Client: The target is the archaeal DNA-directed RNA polymerase subunit Rpo11: MSELKVEKKDKNHVEITFVGEDIAFVHAIRDIVSEEEEVEFAAVKQEHIEIGDPILIVKTKKGDPVAIVSKAAGKLSKQAADLAKSL

The starting nanobody, numbered sequentially along the chain, is: QVQLQESGGGLVQPGGSLRLSCAASGDTSRLRFYGWYRQAPGHQRELVAVKRFLGKAKYTESVKGRFTISRDNARKMVYLQMNSLKPEDTAVYYCNARRITMRGGEPVEYDYWGQGTQVTVSS

Modelled complex:
Amino acid sequence: MSELKVEKKDKNHVEITFVGEDIAFVHAIRDIVSEEEEVEFAAVKQEHIEIGDPILIVKTKKGDPVAIVSKAAGKLSKQAADLAKSL
Amino acid sequence: QVQLQESGGGLVQPGGSLRLSCAASGDTSRLRFYGWYRQAPGHQRELVAVKRFLGKAKYTESVKGRFTISRDNARKMVYLQMNSLKPEDTAVYYCNARRITMRGGEPVEYDYWGQGTQVTVSS
Repeated sequence: MSELKVEKKDKNHVEITFVGEDIAFVHAIRDIVSEEEEVEFAAVKQEHIEIGDPILIVKTKKGDPVAIVSKAAGKLSKQAADLAKSL
Repeated sequence: QVQLQESGGGLVQPGGSLRLSCAASGDTSRLRFYGWYRQAPGHQRELVAVKRFLGKAKYTESVKGRFTISRDNARKMVYLQMNSLKPEDTAVYYCNARRITMRGGEPVEYDYWGQGTQVTVSS
């Protein structure tokens, strides 16, 4: 995971810039978090198509959107070897 | 609902090659993890190869350098190219895929399995 710039608009609204990240990874996070009932919406924006760093926008009805995004991103990036180590 | 269908198995001589295919159908939009497992008679099912979303492929030691997993996202296909086959590779090969979703603020994984395809390597 590359550098993250987190802009918390309020307790239920965050915008996260994934500096240098493949937009496909950010879309996958959006897809996962959007299935959470307490997520009001999740969206990905990019200032310039194929050039800018992708920005993930998440707004929740309840719960911390940063925590939800963090858990989803961690699941996507976790390797099978990490699970074997924790045995 | 996701369904996986393997094809490409068969009988081959030692040193030969086969290419296994796995077609995914149904609600495939959230599948993030594809793998191949195999099970020989009298043995537990074992991991052969895995391809994570955007990650490098990983292989069990006994097939490293001989087998290659690949994906065609547009066709919703996963492949296992098997070269330099040995009698020890004889098994039923299963395609596996995982969907990741969110429940109560926690990520949850759902596994899907194909029915398997027989690979037999005999002299």

Consultant: Every structure and outcome here is a prediction, with no measured affinity behind it.

Client: The first step is Gly105→Asn in the binder's CDR3. Does it make the binder stick better?

Consultant: The starting design has no reliable pose, so Gly105 has no known partners. The change is predicted to make binding worse. The variant has no reliable pose either, leaving no contacts to explain why.

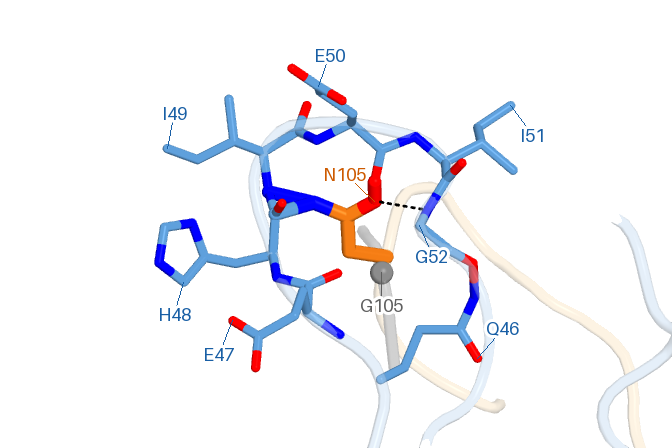
Gly105→Asn near target residues Gln46 to Gly52, with the old binder overlaid on the new pose, the old side chain gray, the new one orange and the target blue. Here and below, any dashes link polar atoms that lie close in one sampled model; the text counts only contacts that most of the models share.

Client: How does Ile100→Leu, also in CDR3, fare against the starting design?

Consultant: Ile100 likewise has no assignable contacts. The variant is predicted to fare worse. Its placement stays uncertain, so the cause is unclear, and the starting sequence remains the working design.

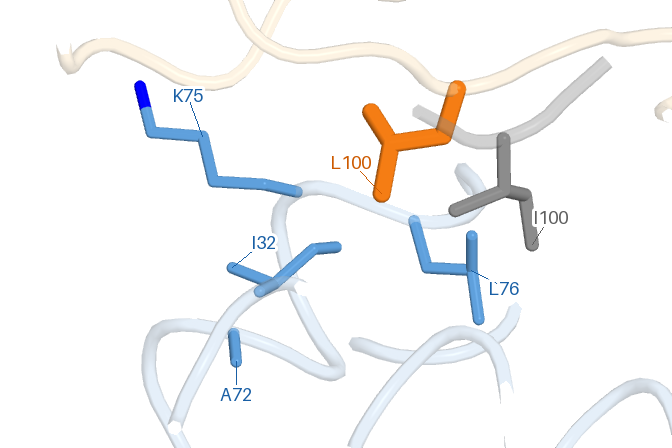
Ile100→Leu, with the old binder overlaid on the new pose, near target Ile32, Ala72, Lys75 and Leu76.

Client: Were the binder to carry Arg52→Asp in CDR2, how would it fare?

Consultant: Arg52 has no known partners either. The variant would likely do far better, and it becomes the working design. The binder now has a credible pose, yet Asp52 makes no steady contact with the target. The charge reversal may act indirectly, perhaps through loop shape.

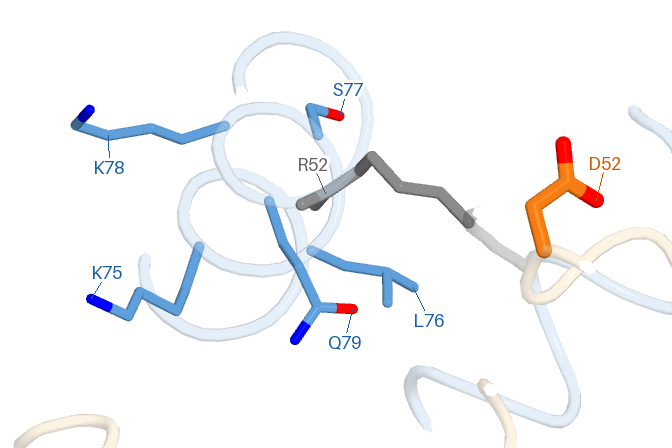
Arg52→Asp, with target residues Lys75 to Gln79.

Client: Does Pro107→Asn in CDR3 improve binding?

Consultant: Pro107 rests against the target's Lys71 and Lys75. No, predicted binding gets worse. Asn107 keeps Lys75 and hydrogen-bonds to the Lys71 backbone. Despite further new hydrogen bonds elsewhere, binder Glu106 loses its packing on target Lys71, and binder Lys58 leaves target Leu87. Proline's rigid ring probably helps hold the loop in shape.

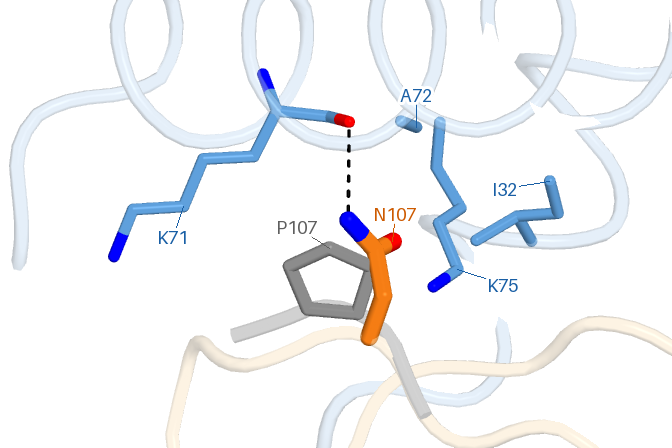
Pro107→Asn, with target Ile32, Lys71, Ala72 and Lys75.

Client: How does Arg98→Asp in CDR3 compare with the working design?

Consultant: Arg98 only grazes target Gln79 and Leu83. The variant fares far worse in the prediction, with no dependable pose. So light a contact hardly explains that; the arginine may also support the binder's own loop.

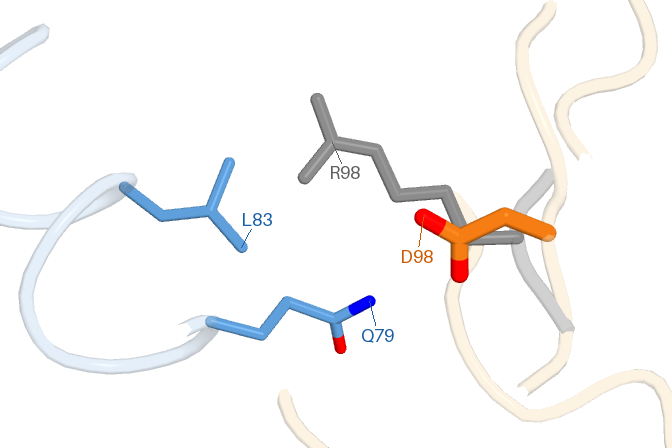
Arg98→Asp, overlaid on the earlier pose, with target Gln79 and Leu83.

Client: What if the binder carried Glu109→Asp in CDR3?

Consultant: Glu109 lies against target Lys75 and hydrogen-bonds to Gln79. The variant would likely be on par, so Glu109 stays. Aspartate keeps both contacts and adds a salt bridge to Lys75, while binder Arg98 gains a hydrogen bond to Gln79. Either acid seems to suit this spot beside a lysine.

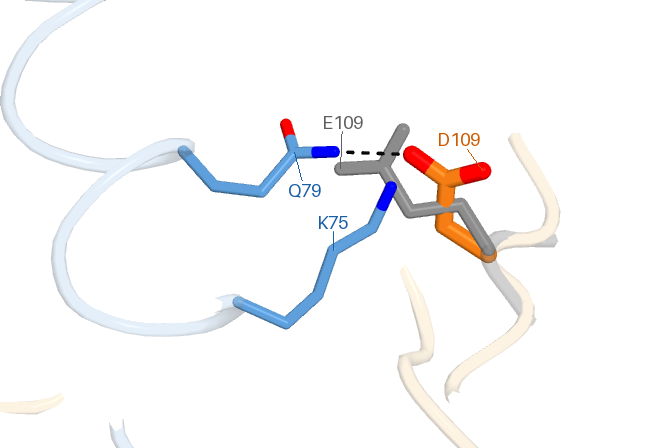
Glu109→Asp, with target Lys75 and Gln79.

Client: Does Leu54→Met in CDR2 make it stick better?

Consultant: Leu54 sits against target Asp22, Ala24 and Phe25. No, predicted binding stays roughly where it was, and leucine is kept. Methionine touches the same residues, so the patch appears to accept either hydrophobic side chain.

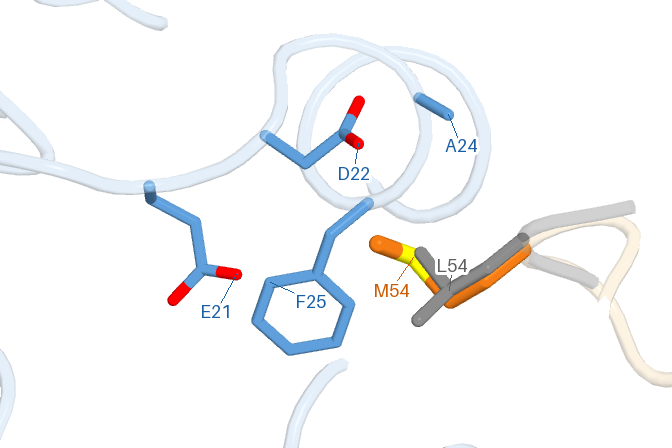
Leu54→Met, with target Glu21, Asp22, Ala24 and Phe25.

Client: How does Ile100→Lys fare?

Consultant: In the working design, Ile100 nestles among target Ile32, Lys75, Leu76 and Gln79. The variant is predicted to fare far worse, and it no longer docks convincingly. A positive charge probably sits badly between hydrophobic residues and another lysine. Leucine also lost ground, though before there was a clear pose, so shape may matter too.

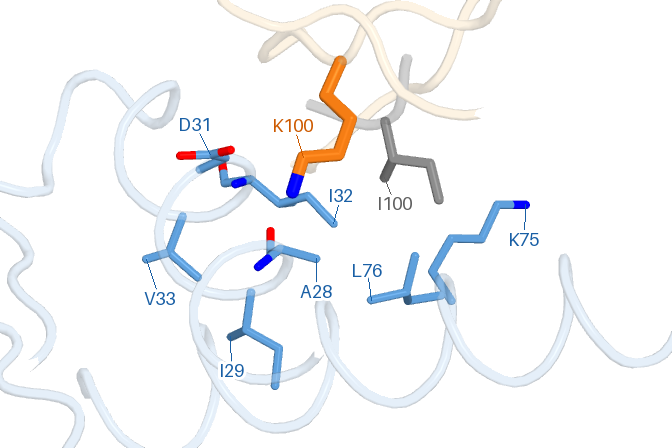
Ile100→Lys, overlaid on the earlier pose, with target residues including Ile32, Lys75 and Leu76.

Client: Were it to carry Gly104→Ser in CDR3, how would it do?

Consultant: Gly104 hydrogen-bonds through its backbone to target Glu36. The variant would likely be on par and is not carried forward. Serine keeps that bond, which needs no particular side chain. Binder Arg98 gains a hydrogen bond to target Gln79, and binder Lys58 slips off target Leu87.

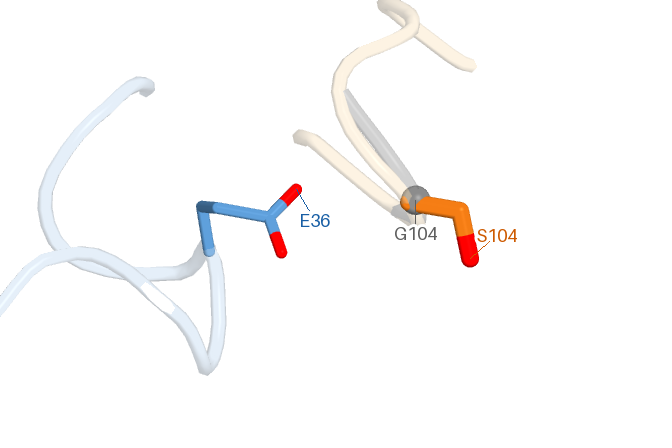
Gly104→Ser, with target Glu36.

Client: Does Met102→Glu in CDR3 help binding?

Consultant: Met102 packs among target Ile32, Glu36, Ile68 and Ala72. No, binding is predicted to be far worse, and the pose becomes unreliable. Glutamate would bring a charge into a mostly hydrophobic pocket, beside the like-charged Glu36, which plausibly explains the loss.

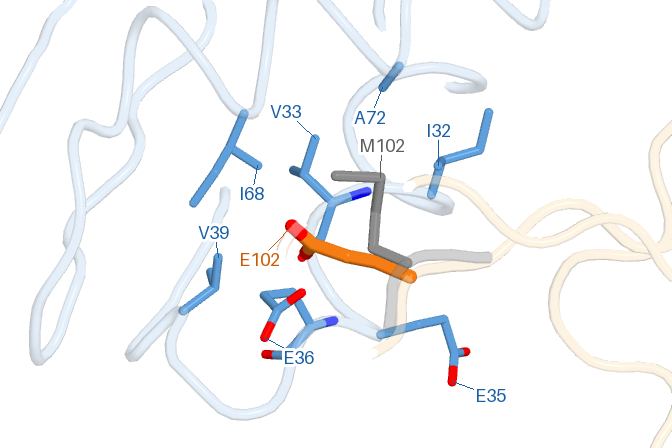
Met102→Glu, overlaid on the earlier pose, with target residues including Ile32, Glu36, Ile68 and Ala72.

Client: How does Gly104→Tyr compare?

Consultant: Gly104 still offers just its backbone bond to target Glu36. The variant is predicted to fare better and becomes the working design. Tyr104 keeps that bond, binder Arg98 now packs against and hydrogen-bonds to target Gln79, and binder Lys58 leaves target Leu87. Serine produced nearly the same shifts without a gain, and the tyrosine ring shows no contact of its own, so the contacts leave the benefit largely unexplained.

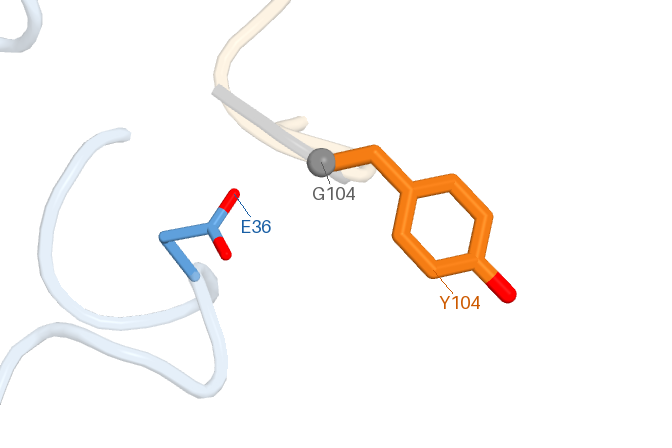
Gly104→Tyr, with target Glu36.

Client: What would Arg30→Asn in CDR1 do?

Consultant: Arg30 lies against target Glu35 and forms a salt bridge with it. The variant would likely do better, and it is carried forward. Asn30 hydrogen-bonds to Glu35 and the backbone of Asp31, and packs against both and Ile32. Binder Thr60 also reaches target Leu87, while binder Ile100 loses Gln79. The shorter side chain seems to fit the helix more closely, outweighing the lost salt bridge.

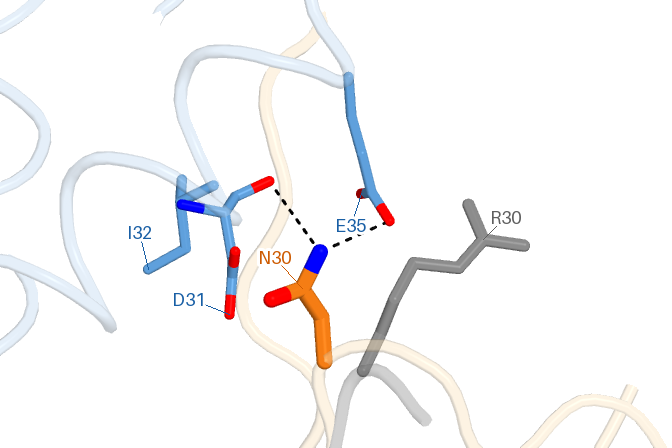
Arg30→Asn, with target Asp31, Ile32 and Glu35.

Client: Does Ser29→Thr in CDR1 make it stick better?

Consultant: Ser29 just brushes target Glu35. No, predicted binding stays about where it was, so serine remains. Threonine touches Glu35 just as lightly, and binder Thr60 loses target Leu87. This position looks peripheral.

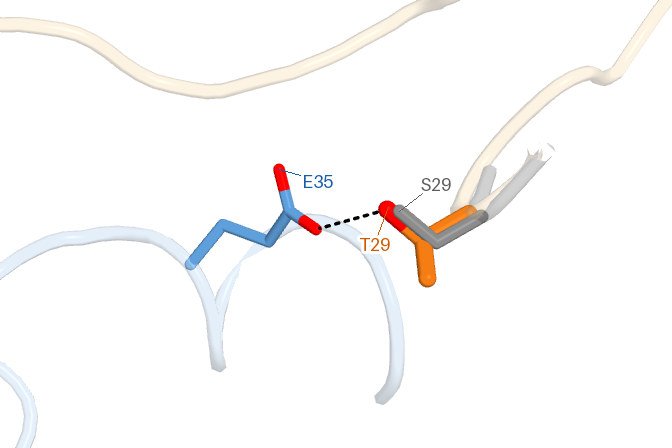
Ser29→Thr, with target Glu35.

Client: How does Arg98→Ala fare?

Consultant: Arg98 now packs against and hydrogen-bonds to target Gln79. The variant is predicted to fare far worse. Alanine scarcely reaches Gln79, and binder Glu109 loses its packing on target Lys75. With aspartate also costly, the long, positive side chain seems to matter, perhaps by organizing CDR3.

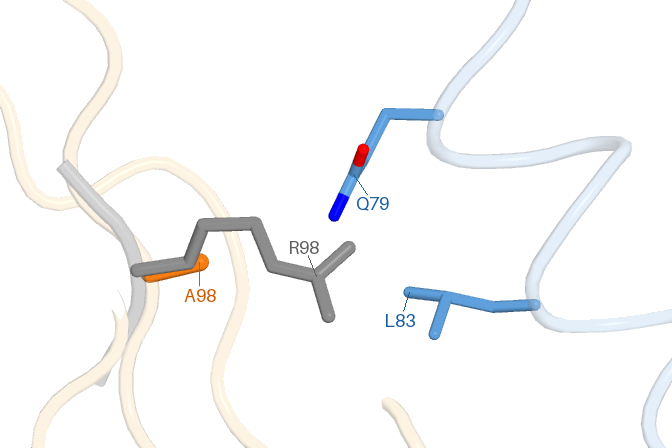
Arg98→Ala, with target Gln79 and Leu83.

Client: And were the binder to carry Arg32→Tyr in CDR1?

Consultant: Arg32 lies across target Ala28 and Leu76 and forms a salt bridge with Asp31. The variant would likely do far worse, with no trustworthy pose. Tyrosine cannot replace that charge pair, and its ring may not fit where the flexible arginine does.

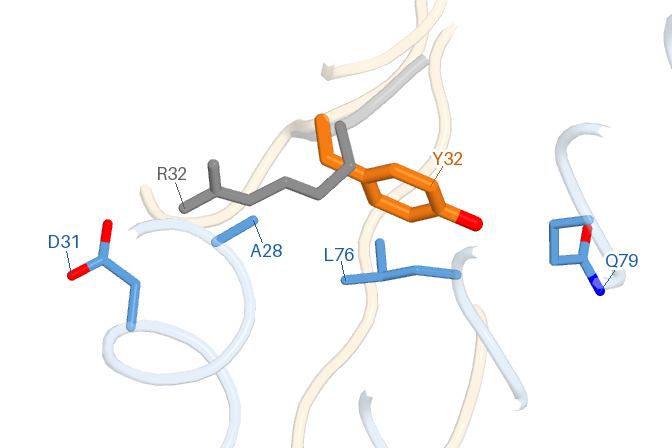
Arg32→Tyr, overlaid on the earlier pose, with target Ala28, Asp31, Leu76 and Gln79.

Client: Does Pro107→Arg improve binding?

Consultant: Pro107 still rests on target Lys71 and Lys75. No, predicted binding is far worse, and the pose becomes uncertain. Like asparagine, arginine gives up the ring's rigidity. It also brings positive charge toward those lysines, which may explain the larger loss.

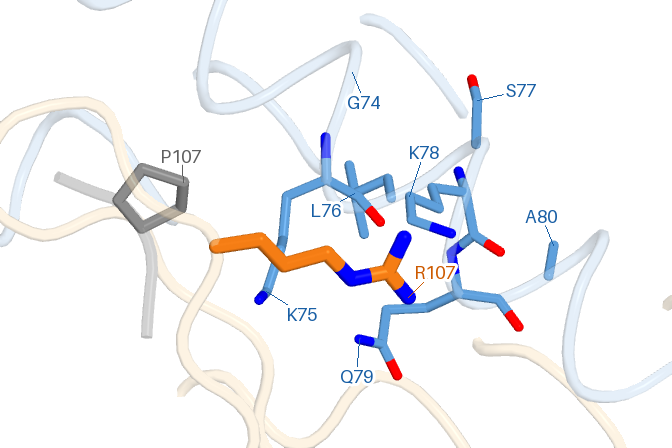
Pro107→Arg, overlaid on the earlier pose, with target residues Gly74 to Ala80.

Client: Which design comes out best overall?

Consultant: The one carrying Arg52→Asp, Gly104→Tyr and Arg30→Asn. It is predicted to bind far better than the start, with a confidently modelled interface. Its sequence is: QVQLQESGGGLVQPGGSLRLSCAASGDTSNLRFYGWYRQAPGHQRELVAVKDFLGKAKYTESVKGRFTISRDNARKMVYLQMNSLKPEDTAVYYCNARRITMRYGEPVEYDYWGQGTQVTVSS

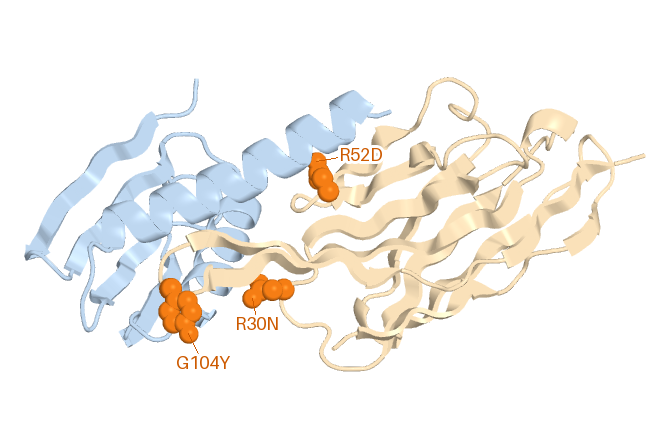
The final complex, with the target pale blue, the binder pale orange and the side chains that differ from the start as orange spheres.

Client: So what does this target want from a binder?

Consultant: The predictions favor hydrophobic side chains on its helices, with matching charges around them. Binder Ile100 and Met102 cover the patch around target Ile32, Ile68 and Leu76, and leucine or methionine at binder position 54 suits target Ala24 and Phe25. Binder Phe33, Leu47 and Phe53 extend the packing over target Phe25, Ala80, Leu83 and Leu87, though these binder positions are untested.

Target Asp31 and Glu35 are best met by binder Arg32 and a compact, hydrogen-bonding Asn30, and target Gln79 by binder Arg98. Target Lys71 and Lys75 pair with binder Glu106 and an acid at 109, with the rigid Pro107 between them. Binder Asp52 and Tyr104 are also favored, for reasons the contacts leave open.

In the binder, the predictions argue against lysine at 100, glutamate at 102, shortening Arg98, and replacing Arg32 or Pro107. An extra hydrogen bond or salt bridge alone does not guarantee better predicted binding.